Engineer: The target is a peptidase M23 domain-containing protein from Microbacterium.

Target sequence: MDVTAAVGTAVGAPADGVVAFQGVVVDRPVLTIRHADGLVSSFEPLESTLRAGDTVSRGQEIGRVSTGGHTAPGALHVGVRRDGEYINPMLLFGAVLRARLLPCCGT

Starting minibinder: DIKEIRKKLEKLLKELKDNGIKGFMKDFKDLAKSIKGVNKVDVELTENSDNYYVNFAMQSDEFELFGFATMSKDGEVVSSDFEIRER

In silico complex, binder last:
């Protein structure tokens, strides 16, 4: 799922969690957070000073939108997996990422 | 072929608690060497007071793979996951 956000925009954690991955994959920075209940969220392109093992709280700044990869400039790709299966991020993160816009009808 | 890579990586992650972090890092690099066309392999270990964190990635012209594993200082695998994307 792509979320509109200008390059350099600060991004907050969608829920409490622990950073599971931070690094450059191919040509873009990626940040992955492990949450409760087997949930893992990923953000790209997201430049971050956090490292694997850092604890984050819901709403805490986790990084800033960057560039690279297949995501269009001014967009942030957000993915969510539960036990290895992709799920719709808006169903999980609507309370945090989309709380101001619920219910979103945009395609 | 991607299905085989997924199964092999899943096996390596299953074996993490028995083979240890250094064993996994070596086996991941060996897996990457066994795959034709892989041109970048990265495996990093970091730690804090509670856990070890392993980040891993590889890429070729056909796919990219990245993931992580977290192991407690007690030797339990706390979590792991990875993603493979076709290019």

Analyst: All structures and binding outcomes discussed here are computed predictions, not measurements.

Engineer: The first variant is D81W/E83R/R85W, on binder strand 4. What do those mutations replace?

Analyst: Binder Asp81 and Arg85 form salt bridges with target Arg81 and Glu44, and binder Glu83 hydrogen-bonds to target Tyr86. The variant is predicted to bind more weakly than its parent, the starting design, and has no reliable pose. Losing complementary charges may be responsible.

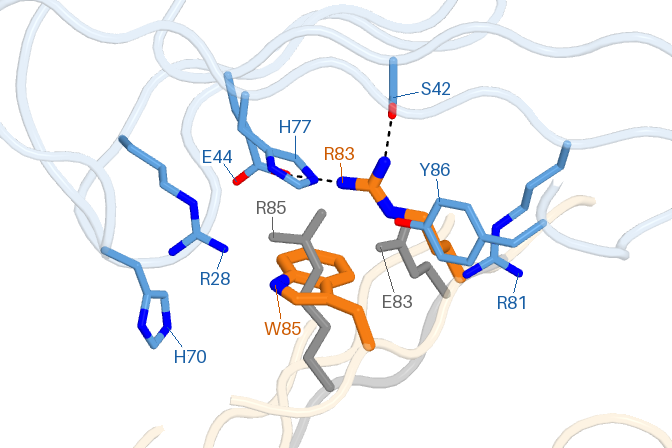
E83R and R85W, with old side chains gray, new ones orange, and target residues including Arg28, Glu44, Arg81 and Tyr86 blue. Dashes in these pictures mark polar contacts in a single prediction; the text follows the consensus of the predictions, so the two can differ.

Engineer: What about Y53F/F68R/E83D?

Analyst: Tyr53, on strand 2, rests against target Ala52 and Gly53. Phe68, on strand 3, covers target Ala20, Phe21, Thr32 and Val40, while Glu83 bonds to target Tyr86. The variant comes out behind in the prediction. Its placement is uncertain, but arginine probably suits that largely nonpolar patch poorly.

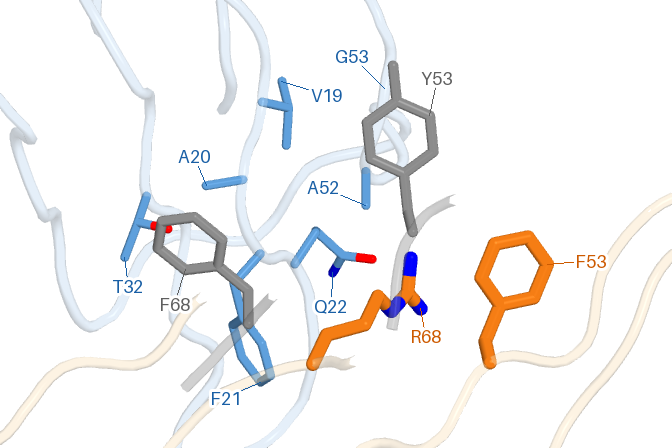
F68R and Y53F near target Ala20, Phe21, Thr32, Ala52 and Gly53.

Engineer: And E64D/G67V/S79D?

Analyst: Glu64, on strand 3, lies against target Val25 and Val26 and pairs with Arg28. Gly67 and Ser79 only graze target Phe21 and Arg34. These mutations are predicted to destabilize the complex, leaving no clear pose. The shorter aspartate may not reach both the valines and the charge.

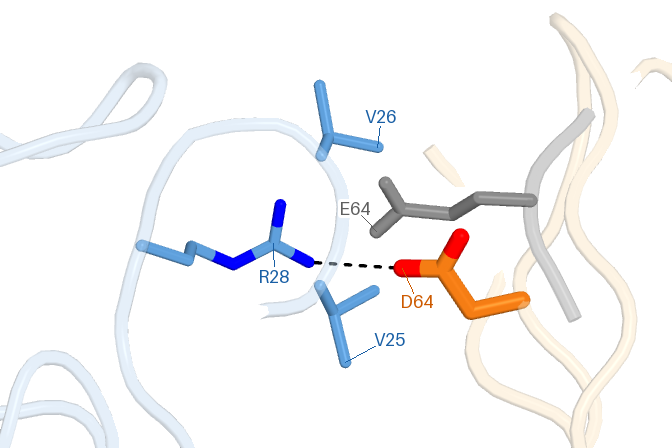
E64D beside target Val25, Val26 and Arg28.

Engineer: How does Y53F/G67M/E83T fare?

Analyst: Tyr53 contacts target Ala52 and Gly53, Gly67 skims target Phe21, and Glu83 bonds to target Tyr86. By the model, this variant is less likely to bind. Without a dependable structure, I cannot separate the lost tyrosine hydroxyl from the added bulk or the missing acid.

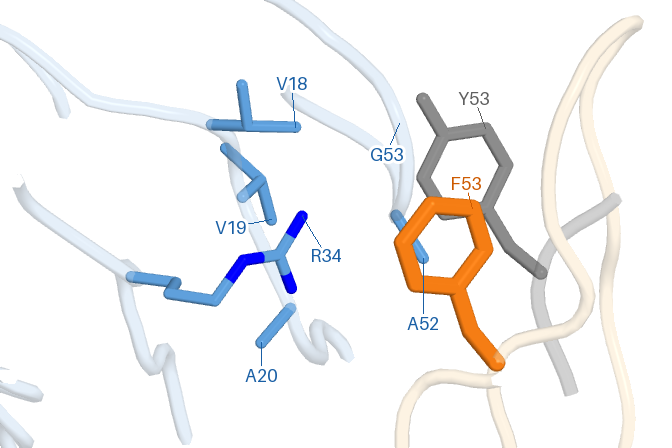
Y53F near target Val18, Ala52 and Gly53.

Engineer: What does N48E do alone?

Analyst: Asn48, in a binder loop, hydrogen-bonds to the backbone of target Gly53. The mutation is predicted to impair binding. The new contacts are unresolved, but glutamate cannot donate a hydrogen bond as asparagine can, which may matter here.

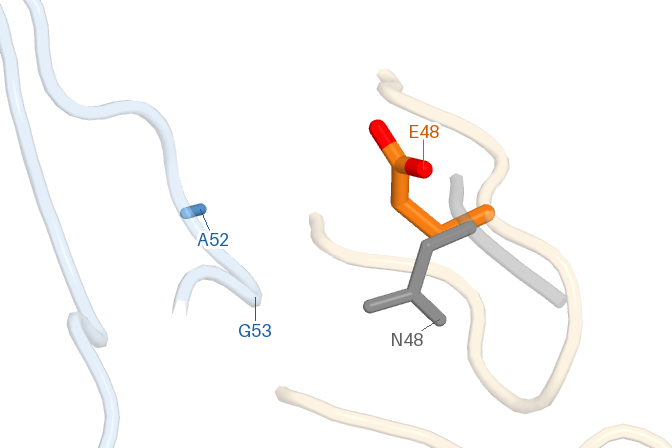
N48E laid onto the parent's pose, beside target Ala52 and Gly53.

Engineer: What happens with N55Y/F56V/E64Y?

Analyst: On strand 2, Asn55 leans on target Phe21 and Phe56 just brushes it. Glu64 meets target Val25, Val26 and Arg28. Weaker binding is predicted, with no settled pose. Giving up the salt bridge is one plausible cause.

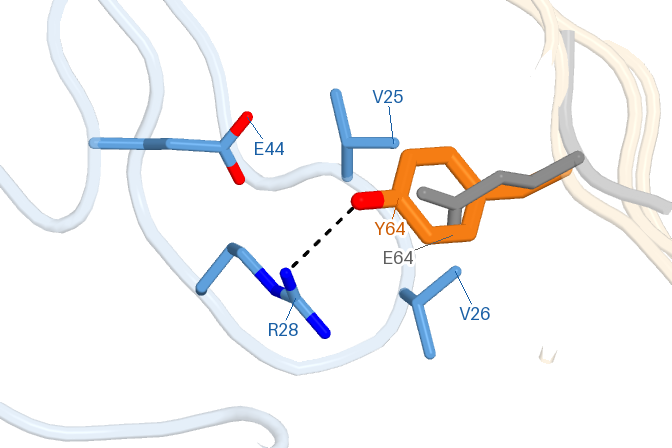
E64Y with target Val25, Val26, Arg28 and Glu44.

Engineer: And N55V/Q59E/F66Y?

Analyst: Asn55 touches target Phe21, and Gln59, also on strand 2, touches target Val26. Phe66, on strand 3, sits against target Phe21, Val25 and Val30. The variant comes out about level in the prediction, so the starting design remains the parent. No trustworthy pose shows whether the mutations are neutral or offset one another.

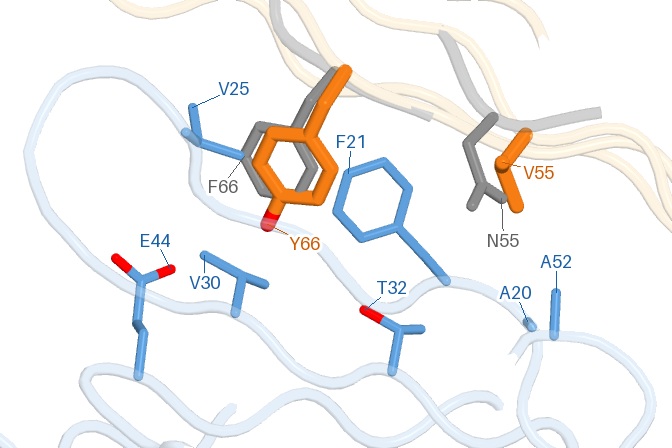
F66Y and N55V near target Ala20, Phe21, Val25 and Val30.

Engineer: What about E64I/F68I/R85D?

Analyst: Glu64 and Arg85 pair with target Arg28 and Glu44, and Phe68 covers the patch around target Ala20 and Val40. The combination is predicted to destabilize the complex. Its geometry is uncertain, but removing those charge pairs and shrinking the hydrophobic side chain at 68 could each contribute.

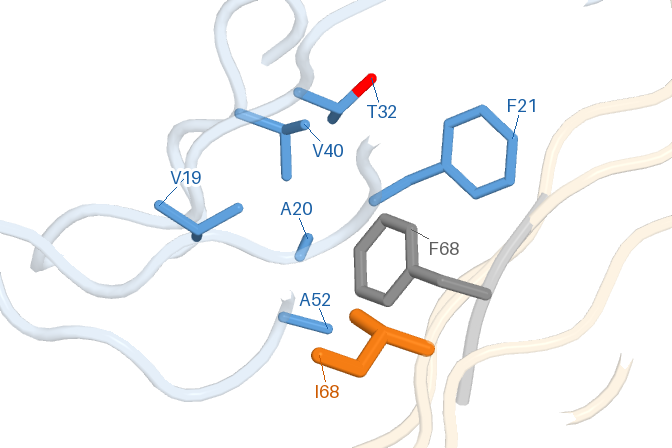
F68I near target Ala20, Phe21, Thr32 and Val40.

Engineer: And F68W by itself?

Analyst: Phe68 contacts target Ala20, Phe21, Thr32 and Val40. With tryptophan, the design is predicted to bind far more tightly and becomes the parent. Trp68 lies against target Ala20, Thr32 and Val40 and reaches Arg81. Binder Asn55 also gains hydrogen bonds to the backbone of target Ala20 and Gln22. The larger ring probably fills the patch better and helps seat the neighboring strand.

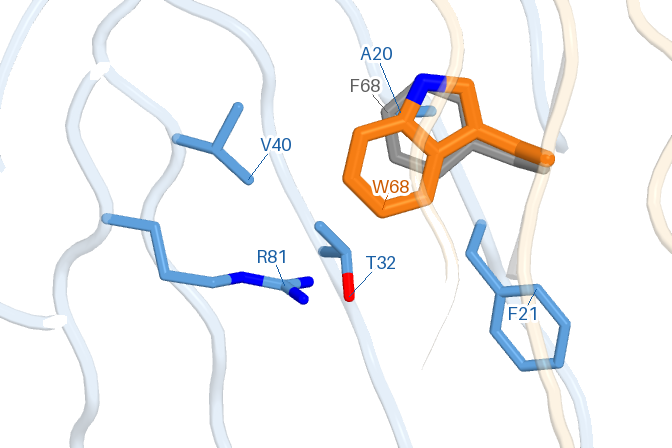
F68W among target Ala20, Phe21, Thr32, Val40 and Arg81.

Engineer: What does N55V do in this parent?

Analyst: Asn55 now makes those backbone bonds while touching target Phe21. The variant comes out far behind in the prediction. Valine keeps the Phe21 contact but cannot make the bonds, and Trp68 loses target Arg81, although the backbone of binder Phe82 gains a bond to it. The starting design lacks the Asn55 bonds, which may explain why the earlier variant containing N55V holds level.

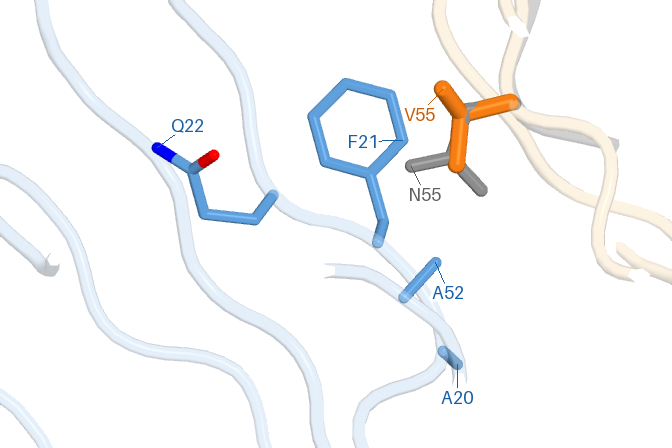
N55V beside target Ala20, Phe21 and Gln22.

Engineer: How about N48M/G67A/D81L?

Analyst: Asn48 bonds to target Gly53, Gly67 grazes target Phe21, and Asp81 pairs with target Arg81. The model makes this variant much less likely to bind and cannot place it reliably. Swapping polar partners for hydrocarbon-rich side chains is a likely cost.

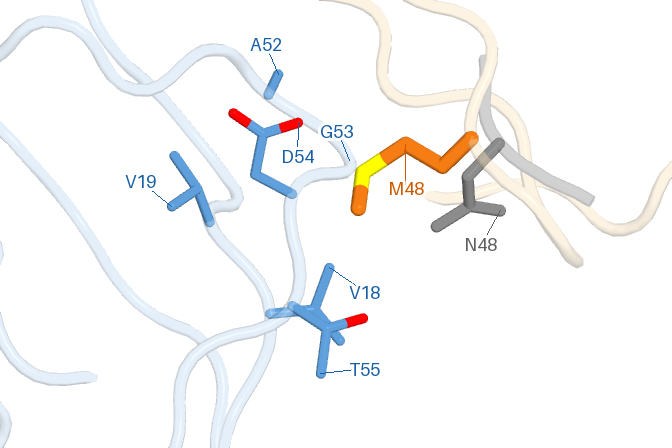
N48M superimposed on the parent's pose, near target Ala52, Gly53 and Asp54.

Engineer: And Q59N/E64W/D81T?

Analyst: Gln59 contacts target Val26, while Glu64 and Asp81 form salt bridges with target Arg28 and Arg81. These mutations are predicted to impair binding severely. No convincing pose emerges, but both target arginines would lose an acidic partner, which may account for it.

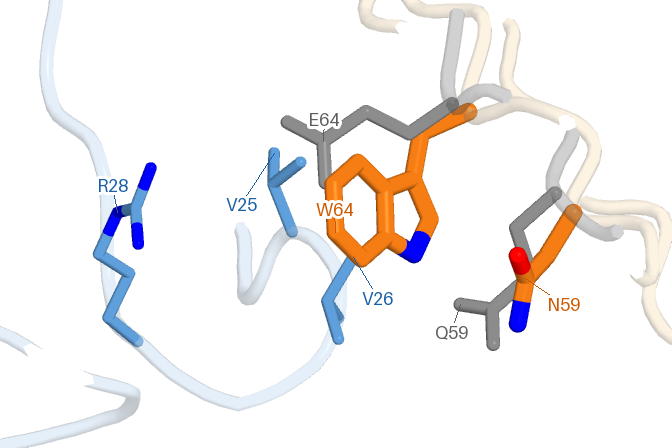
E64W and Q59N near target Val25, Val26 and Arg28.

Engineer: What does A57I change?

Analyst: Ala57, on strand 2, has no consistent contact with the target. The mutation is predicted to stabilize the complex and joins F68W in the parent. Ile57 reaches target Phe21, and binder Lys40 gains a hydrogen bond to the backbone of target Val24. The branched side chain seems to fill space that alanine leaves empty.

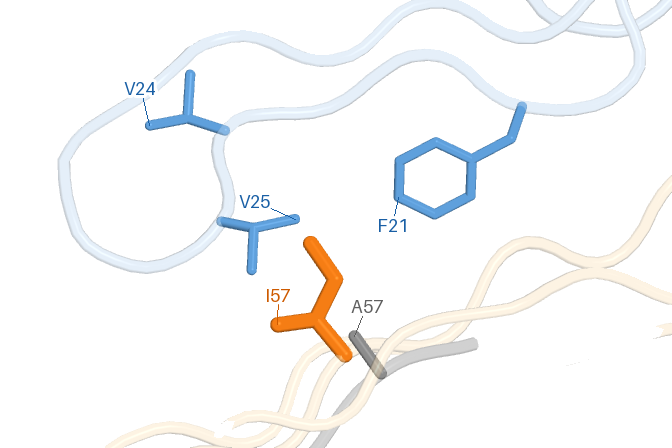
A57I beside target Phe21, Val24 and Val25.

Engineer: What about E86N?

Analyst: Glu86, on strand 4, makes no lasting target contact. Predicted binding is essentially unchanged, and the parent stays. Asparagine does not engage the target either, which probably explains the indifference.

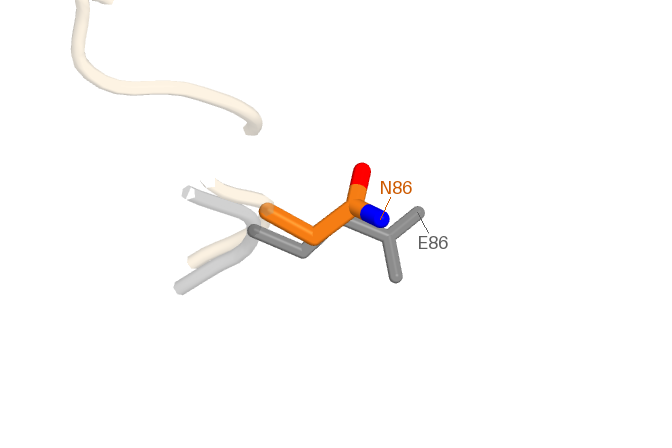
E86N, with no target residue near enough to draw.

Engineer: And E64L/F82D/E83H?

Analyst: Glu64 meets target Val25, Val26 and Arg28. Phe82 brushes target Arg81, with which binder Glu83 now forms a salt bridge. The variant is predicted to bind far more weakly, and its pose is unresolved. Leucine could plausibly touch the valines, but neither it nor histidine supplies the negative charge that these arginines appear to favor.

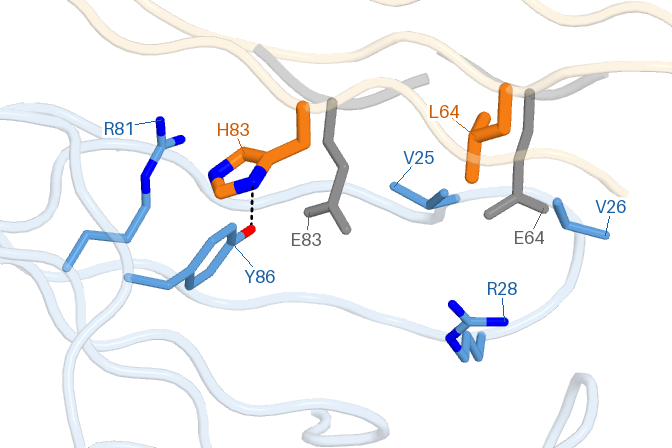
E64L and E83H with target Val25, Val26, Arg28, Arg81 and Tyr86.

Engineer: How does I57M compare?

Analyst: Ile57 rests on target Phe21. Methionine comes out behind in the prediction. It only skims target Val24, Val25 and Val26, while binder Lys40 loses its bond to Val24 and binder Glu64 its contact with Val25. Shape seems to matter as well as hydrophobicity, with the stiffer isoleucine fitting better.

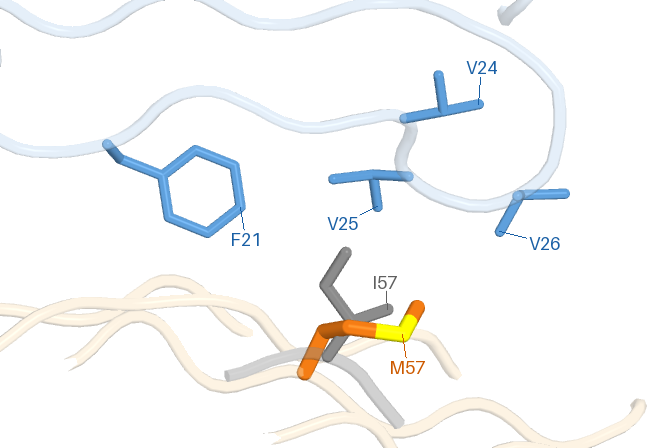
I57M near target Phe21, Val24, Val25 and Val26.

Engineer: What about R87L?

Analyst: Arg87, at the binder's C-terminus, lies against target Val26. The mutation is predicted to impair binding. Leucine makes no steady contact, although binder Glu83 gains packing against target Arg81. Arginine's length may be what lets it reach the valine.

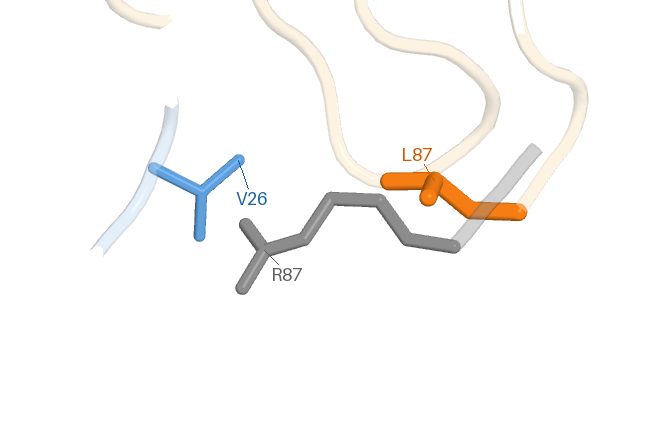
R87L with target Val26.

Engineer: And E44S/Q59A/F66Y?

Analyst: The binder's own Glu44, on strand 1, has no stable target contact. Gln59 touches target Val26 and bonds to its backbone, and Phe66 covers target Phe21, Val25 and Val30. The variant is predicted to improve binding and becomes the parent. Ser44 stays out of contact and Ala59 scarcely reaches Val26, while Tyr66 keeps the ring's contacts and adds a hydrogen bond to target Arg81. That bond may help, but F66Y is never isolated and also appears in an earlier variant that holds level, so the gain belongs to the set.

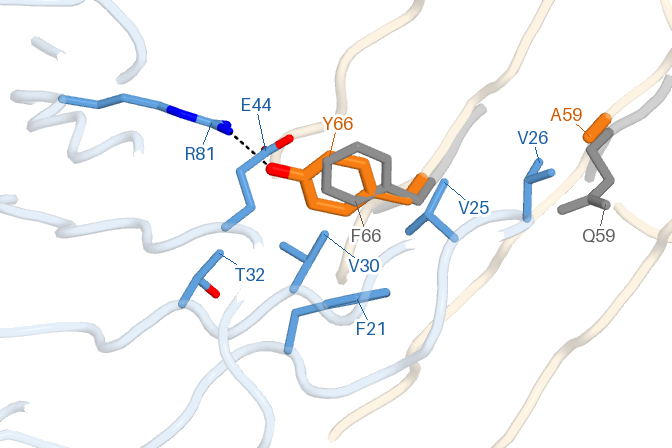
F66Y and Q59A near target Phe21, Val25, Val26, Val30 and Arg81.

Engineer: Which design is best overall?

Analyst: The one carrying E44S/A57I/Q59A/F66Y/F68W. It is predicted to bind far more tightly than the start, with a confidently modelled interface.

Its sequence: DIKEIRKKLEKLLKELKDNGIKGFMKDFKDLAKSIKGVNKVDVSLTENSDNYYVNFIMASDEFELYGWATMSKDGEVVSSDFEIRER

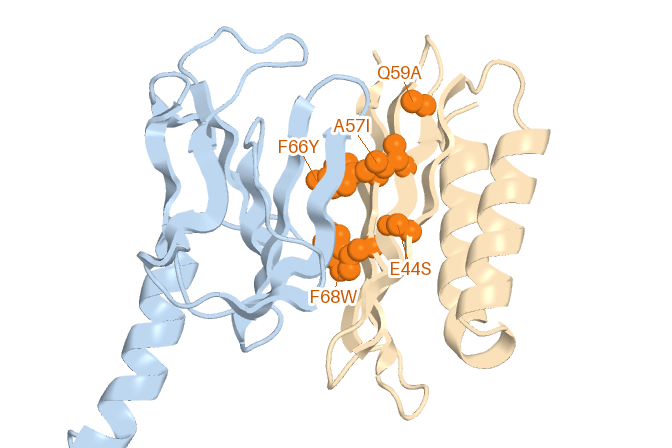
The final complex, with the target pale blue, the binder pale orange, and side chains that differ from the start as orange spheres.

Engineer: So what does this target want from a binder?

Analyst: The predictions favor a sheet that presents well-fitted nonpolar side chains to the surface around target Phe21. That means tryptophan at binder position 68, isoleucine at 57 and an aromatic ring at 66, where tyrosine can also bond to target Arg81. They also favor asparagines at 48 and 55 to hydrogen-bond to the target's backbone, with binder Tyr53 resting on target Val18, Ala52 and Gly53.

Around that center, they favor complementary charges: binder Glu64 for target Arg28, binder Asp81 and Glu83 for target Arg81, and binder Arg85 for target Glu44. The evidence there is less direct, because those positions change only alongside others. By the model, the things to avoid are stripping those charges, replacing the backbone-bonding asparagines, and assuming that any hydrophobic residue will do, since methionine at 57 and leucine at 87 both lose contacts.